# A minibinder against a STAS/SEC14 domain-containing protein

The binder covered a largely helical surface of a STAS/SEC14 domain-containing protein from a Candidatus Thermofonsia Clade 1 bacterium, where a hydrophobic patch lay among acidic side chains. All complexes were modeled, and the binding outcomes drawn from them were predictions, not measurements.

Target sequence: MPISLDPHVAQKILFQRYVAPVNPEEDMLAAVQAIRDFAQQVQGNFFVISDARQFPVTFDVLVEALDLVRRQLVGVPVRFVVIGTDEMIRLAAEAIAQRQYGGFEAGKVFATDQEAFAYCLAELQKTA

Starting binder, 63 residues: LNFLFFALAGRDLSEYSKEELEEKYRRSARFYGDVKINHPGSTENIEKMQKYLDAVLEEIKKQ

Predicted complex (target, then binder):
């Protein structure tokens, strides 16, 4: 499965990395299942960091990802962070805040692992 | 059912049934509308989205 998982249970951060070659259909389903599994291991809000730098971004795939998140993750207290540079990723990350996509907090997009982890840790300390 | 529907992402449009294409059109048009409202300056992406929507509609009409 070309998705790498690195759960940080104590910090409430699930790190996922899409590793080429990517099969969007299979790898996104595995990513969502990992989020659901991680939700059973932590209490309260948590972050998922998705490293999408090797993900083949297209409009069709992003629309299906938004629908998958709506159908499978509504009610899960997950906050989304993405590592990537494609503008469509930013458009999708903001769209998840709309009621029709589940009303998640708008996703944040960063260029590097270090920025993404630093953001998540700072945000979680605000609610501690 | 949702797993099978999702598993159809990324294929040539001719590989989908008419019913699947109609669902893809509805979801894609919804996101397209959101982008137009919230990110009207993303003109190149909006154009790509519109071209995709037109292609889906054209395929629906063929079937």

The binder's first helix set Phe31 against target Phe59, Val63, Leu66, Leu91, Ala92 and Ala95, while its Lys24 and Arg27 formed salt bridges nearby. Its second helix covered target Phe59 and Met88, and its N-terminal loop lay alongside. Each trial made substitutions in the baseline, the best binder up to that point.

## Trial 1: leucine 8 to tyrosine, serine 28 to threonine, aspartate 34 to glutamate

This combination was predicted to be damaging. Binder Ser28 had rested on target Phe59, while Leu8 and Asp34 only grazed target Glu25 and Gln98. All three side chains grew, possibly causing crowding, but the variant had no reliable placement to inspect.

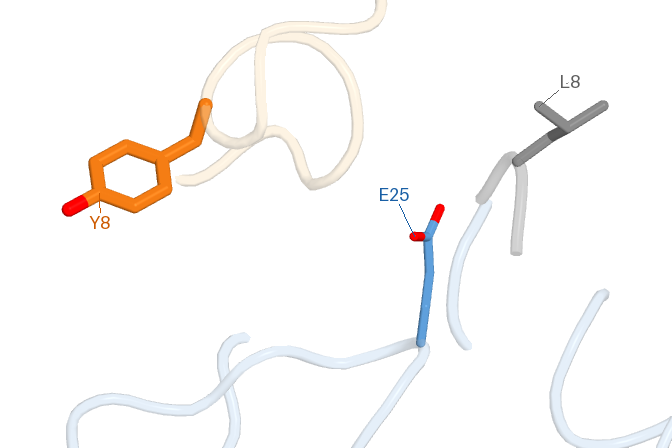
Leucine 8 to tyrosine, overlaid on the earlier pose near target Glu25, with the old side chain gray, the new orange and target residues blue. In every panel, a dashed line is a polar contact in that particular model; the text counts only contacts that most of the models share.

## Trial 2: phenylalanine 6 to tyrosine, tyrosine 16 to lysine, phenylalanine 31 to tyrosine

The variant was far inferior by the score, and its position was uncertain. Binder Phe6 had contacted target Leu68, and Tyr16 had brushed target Asp60. At position 31, a hydroxyl within the hydrophobic patch could have lost its water without finding a partner.

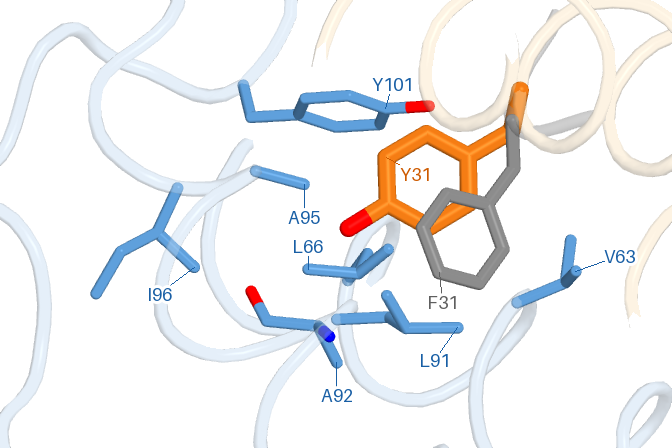
Phenylalanine 31 to tyrosine, overlaid on the earlier pose among target Val63, Leu66, Leu91 and Ala95.

## Trial 3: arginine 27 to glutamate, arginine 30 to leucine, phenylalanine 31 to histidine

These substitutions were predicted to be severely damaging, and no dependable complex emerged. Binder Arg27 had paired with target Glu64 and Asp67, which would probably repel glutamate. Leucine could not keep Arg30's hydrogen bond to target Gln100, and histidine made position 31 more polar.

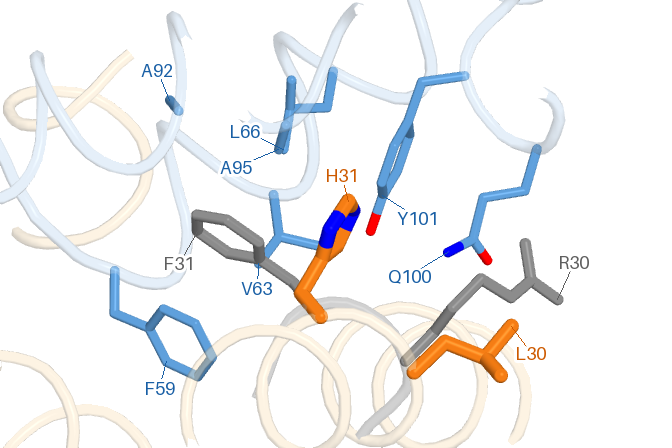
Phenylalanine 31 to histidine and arginine 30 to leucine, overlaid on the earlier pose near target Phe59, Val63 and Gln100.

## Trial 4: phenylalanine 6 to methionine, phenylalanine 31 to tyrosine, tyrosine 52 to isoleucine

By the score, this design fell far below the baseline. It could not be placed with confidence. Besides adding the hydroxyl at 31, it removed the binder's rings from target Leu68 and Phe59, along with Tyr52's hydrogen bond to target Asp60.

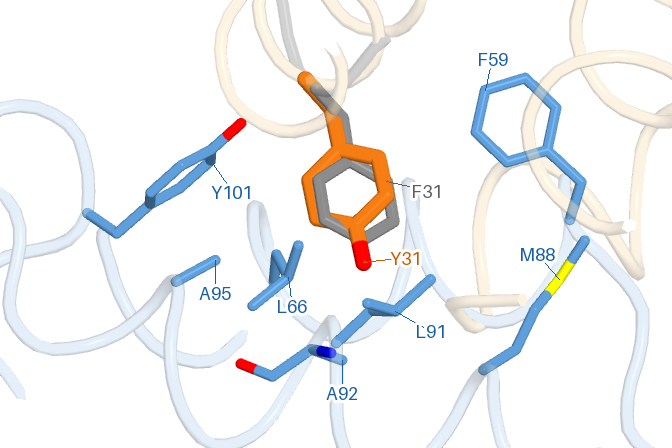
Phenylalanine 31 to tyrosine, overlaid on the earlier pose beside target Phe59, Leu66 and Leu91.

## Trial 5: phenylalanine 3 to leucine, phenylalanine 5 to asparagine, phenylalanine 31 to tyrosine

The prediction was damaging, again without a trustworthy pose. Binder Phe3 and Phe5 had made no lasting target contact, so suspicion fell on Tyr31, although it was never tested alone.

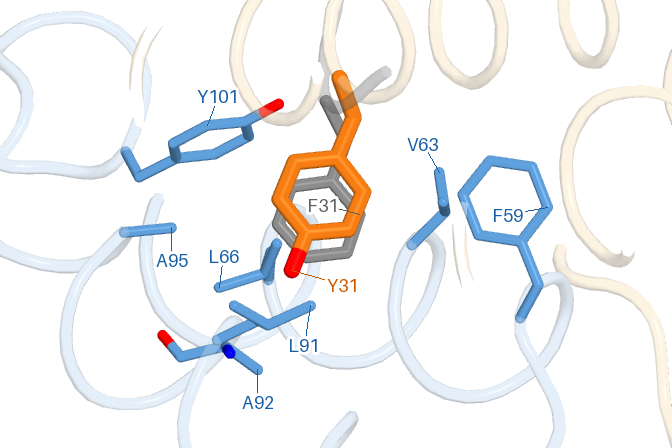
Phenylalanine 31 to tyrosine among target Phe59, Val63, Leu66 and Leu91.

## Trial 6: arginine 27 to methionine, serine 42 to methionine

This pair was predicted to be highly damaging and left the binder's placement unresolved. Nonpolar methionine could replace neither Arg27's salt bridges nor Ser42's hydrogen bond to target Glu87, suggesting that at least one mattered.

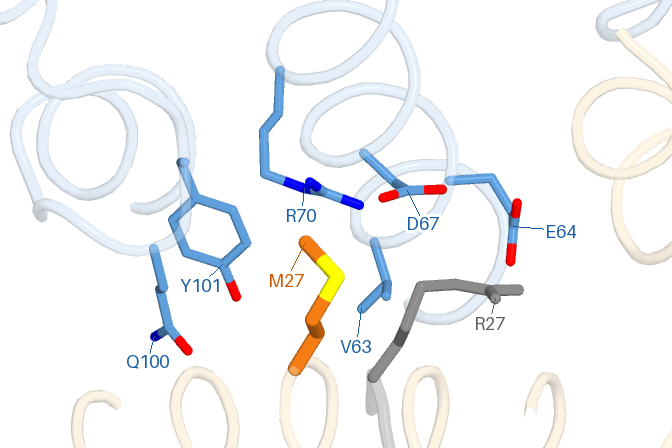
Arginine 27 to methionine near target Val63, Glu64 and Asp67.

## Trial 7: phenylalanine 3 to tyrosine, tyrosine 16 to valine

The result was inferior by the score. The binder shifted, its previously unengaged position 3 reached target Thr58, and position 16 lost its faint contact with target Asp60. These contacts did not explain the decline.

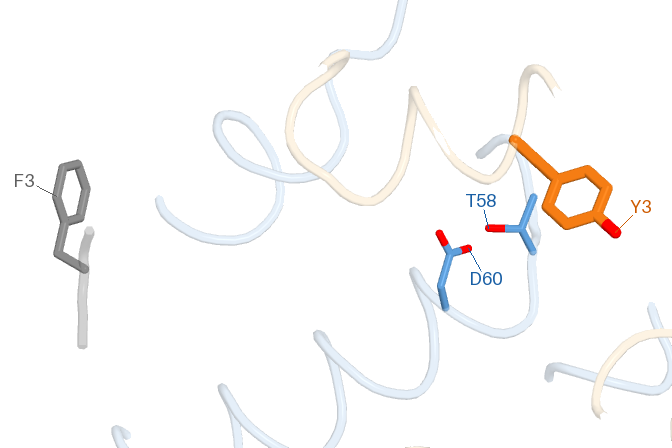
Phenylalanine 3 to tyrosine near target Thr58 and Asp60, with the old binder overlaid on the new pose.

## Trial 8: arginine 27 to lysine

Lysine was predicted to be advantageous and entered the baseline. Like arginine, it bridged to target Glu64 and Asp67 and lay against Asp67; elsewhere, binder Arg11 gained contact with target Glu25. The more compact charged group may have fitted the two acids better.

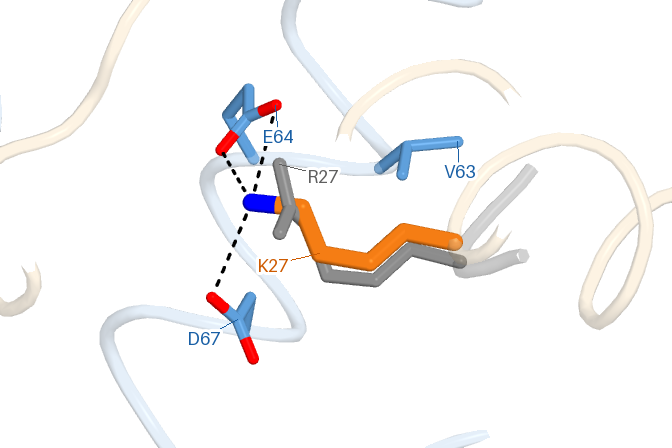
Arginine 27 to lysine beside target Val63, Glu64 and Asp67.

## Trial 9: alanine 7 to histidine, valine 35 to arginine, histidine 39 to tryptophan

Heavy damage was predicted, with no credible pose. Binder Val35 and His39 had both covered target Leu91, His39 had hydrogen-bonded to target Glu94, and Ala7 had skimmed the surface. Added bulk, or a charge against Leu91, could have disrupted the fit.

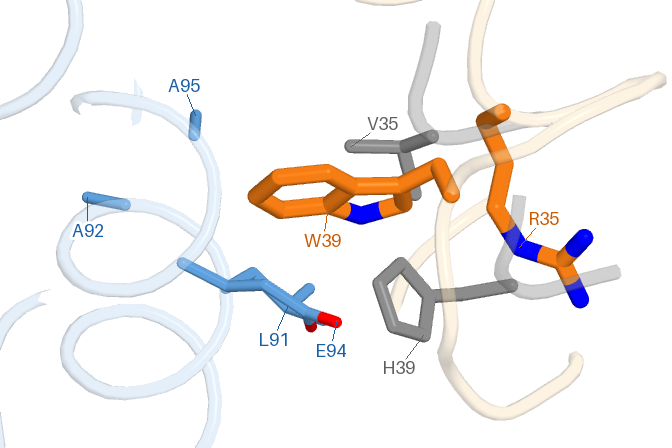
Histidine 39 to tryptophan and valine 35 to arginine, overlaid on the earlier pose near target Leu91 and Glu94.

## Trial 10: alanine 7 to threonine, asparagine 38 to arginine, tyrosine 52 to phenylalanine

Superior by the score, this design became the baseline. Binder Phe52 stayed against target Phe59 and Asp60 without tyrosine's hydrogen bond, while position 38 still only grazed target Gln98.

The pose shifted. Binder Thr7 met target Asp60, and Leu8 gained contacts with target Pro24 and Glu25 plus a backbone hydrogen bond to Asp60, as Ala9 lost its hold. The reseated loop may have helped, but no substitution could be credited individually.

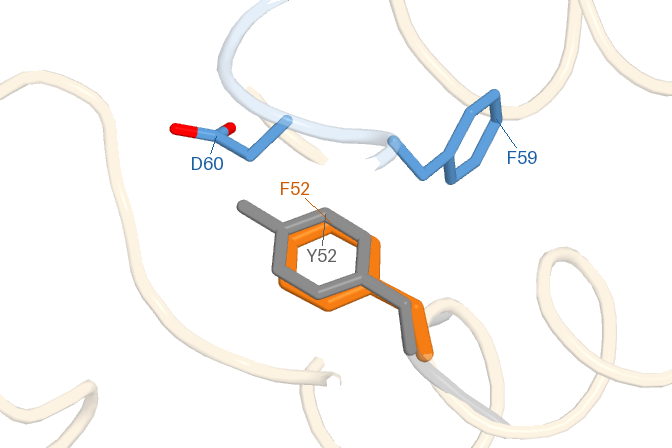
Tyrosine 52 to phenylalanine against target Phe59 and Asp60.

## Trial 11: lysine 27 to arginine

The reversal was predicted to be damaging. Both salt bridges survived, but the binder moved: Ala9 regained target Val61, while Thr7 lost target Asp60, and Leu8 lost target Pro24 and its bond to Asp60. Lysine's advantage therefore seemed to involve positioning, since the charge was the same.

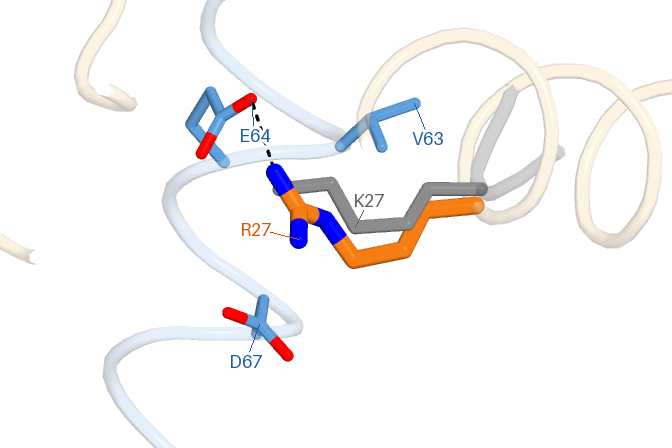
Lysine 27 to arginine beside target Val63, Glu64 and Asp67.

## Trial 12: lysine 27 to arginine, serine 28 to aspartate, tyrosine 32 to alanine

This variant proved far inferior by the score. Binder position 27 lost its bridge to target Glu64, and Thr7 left target Asp60. Asp28 kept serine's contact with target Phe59 and added Val63, but brought a negative charge near Asp60, probably causing repulsion. Position 32 remained marginal.

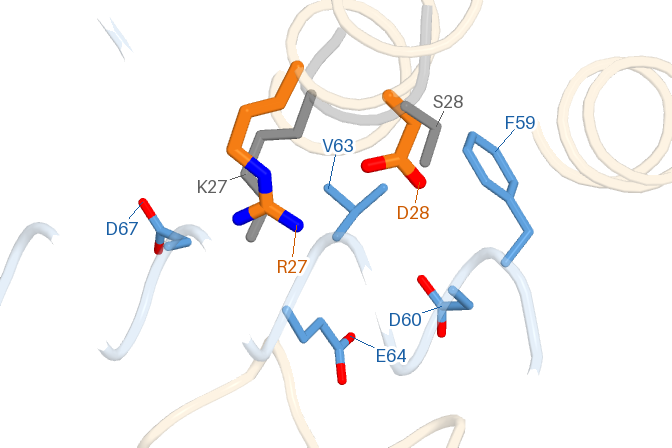
Lysine 27 to arginine and serine 28 to aspartate near target Phe59, Asp60, Glu64 and Asp67.

## Trial 13: phenylalanine 6 to histidine, arginine 38 to glutamine, asparagine 45 to methionine

Together these were predicted to be damaging. Binder Gln38 gained a hydrogen bond to target Gln98, and Met45 traded asparagine's bond to target Glu87 for broader packing that reached Leu91. However, position 6 released target Pro24 and Thr58, Thr7 left target Asp60, and Phe31 lost target Ala92. The losses apparently outweighed the gains.

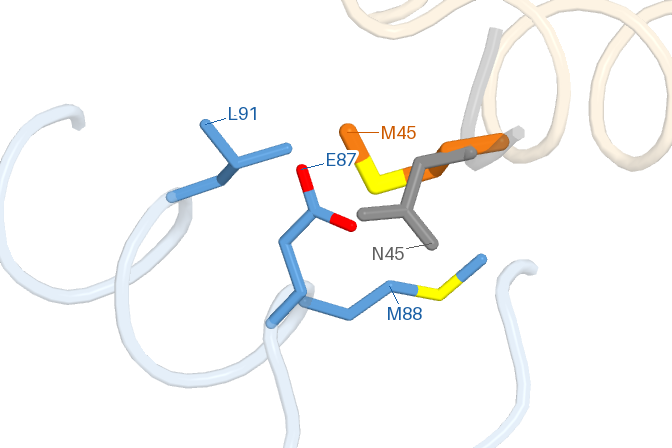
Asparagine 45 to methionine against target Glu87, Met88 and Leu91.

## Trial 14: lysine 27 to arginine, lysine 48 to arginine, methionine 49 to serine

The score marked this design as greatly inferior, and its pose was unreliable. Binder Lys48 had only brushed target Met88, but Met49 had covered target Phe59 and Met88. Small, polar serine probably left that patch exposed, compounding the return of arginine at 27.

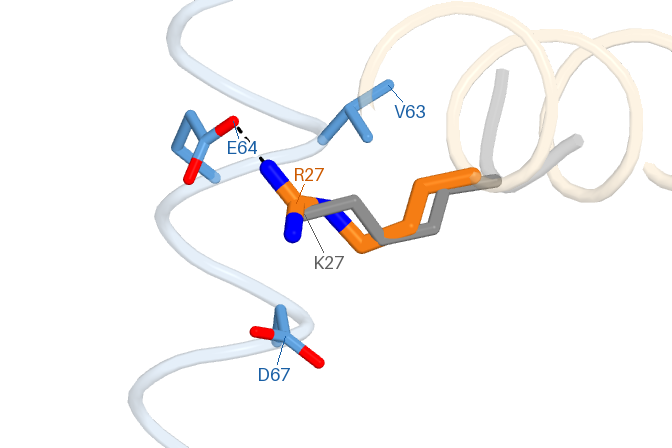
Lysine 27 to arginine near target Val63, Glu64 and Asp67.

## Trial 15: leucine 8 to alanine, arginine 30 to leucine

The pair was predicted to be advantageous and was carried forward. Binder Ala8 gave up leucine's packing on target Pro24, Glu25 and Met28, kept Val61, Glu64 and the bond to Asp60, and added a backbone-to-backbone hydrogen bond with Glu25. The smaller side chain may have let the loop settle closer.

Binder Leu30 lost arginine's bond to target Gln100 and only lightly touched Gln100 and Tyr101. Meanwhile, Phe31 gained a backbone hydrogen bond to target Tyr101, and Arg38 settled against target Gln98.

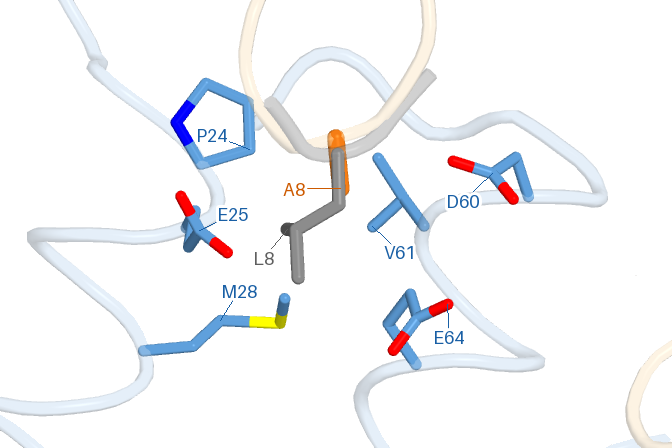
Leucine 8 to alanine near target Glu25, Asp60, Val61 and Glu64.

## Trial 16: asparagine 2 to serine, phenylalanine 6 to glutamate, aspartate 12 to lysine

This set was superior by the score and was retained. None of these binder positions held a stable target contact before or after, and Thr7 lost target Asp60, so the contacts left the gain unexplained.

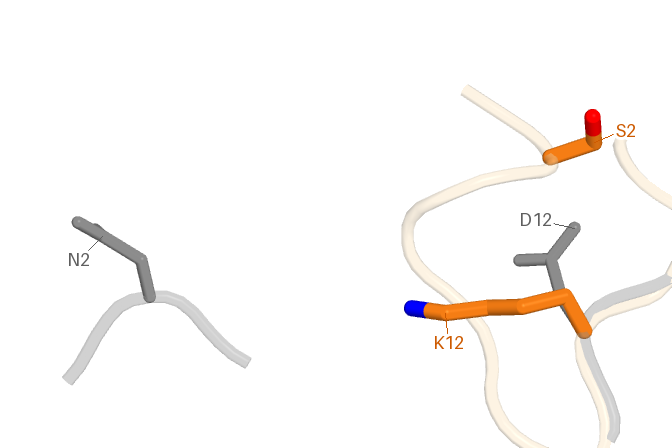
Asparagine 2 to serine and aspartate 12 to lysine, with the old binder overlaid on the new pose and no target residue close enough to draw.

## The resulting design

The best design combined the substitutions of trials 8, 10, 15 and 16. It was far superior to the start by the score, with a confidently modeled interface.

Final binder: LSFLFETAAGRKLSEYSKEELEEKYRKSALFYGDVKIRHPGSTENIEKMQKFLDAVLEEIKKQ

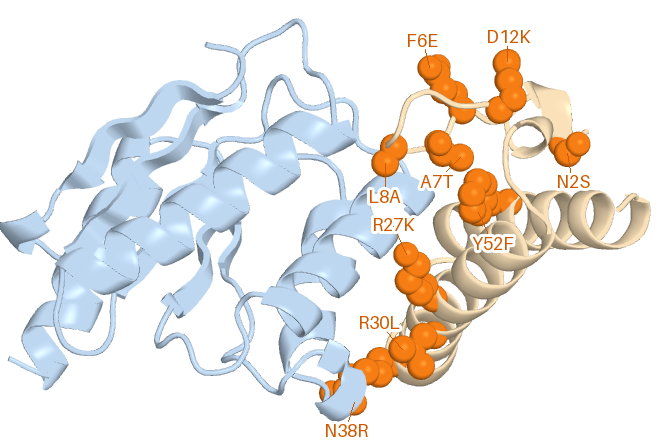
The whole complex, target pale blue and binder pale orange, with side chains that differ from the start as orange spheres.

## What the target wanted

The predictions favored a hydrophobic center: binder Phe31 in the patch around target Phe59, Val63 and Leu91, supported by Val35, Met49 and Phe52. Every variant with tyrosine or histidine at 31 fared worse, though always alongside other substitutions.

Facing target Asp60, Glu64 and Asp67, the favored design kept lysines at 24 and 27, and lysine's advantage over arginine at 27 was the only preference tested in isolation. Binder His39 and Ser42 supplied hydrogen bonds to target Glu94 and Glu87, small Ala8 anchored the loop through its backbone, and Leu30 ultimately rested on target Gln100 and Tyr101.

On the less certain evidence of combined substitutions, the predictions argued against acidic residues at binder positions 27 and 28, loss of charge at 27, bulky replacements at 35 and 39, and a small polar residue at 49.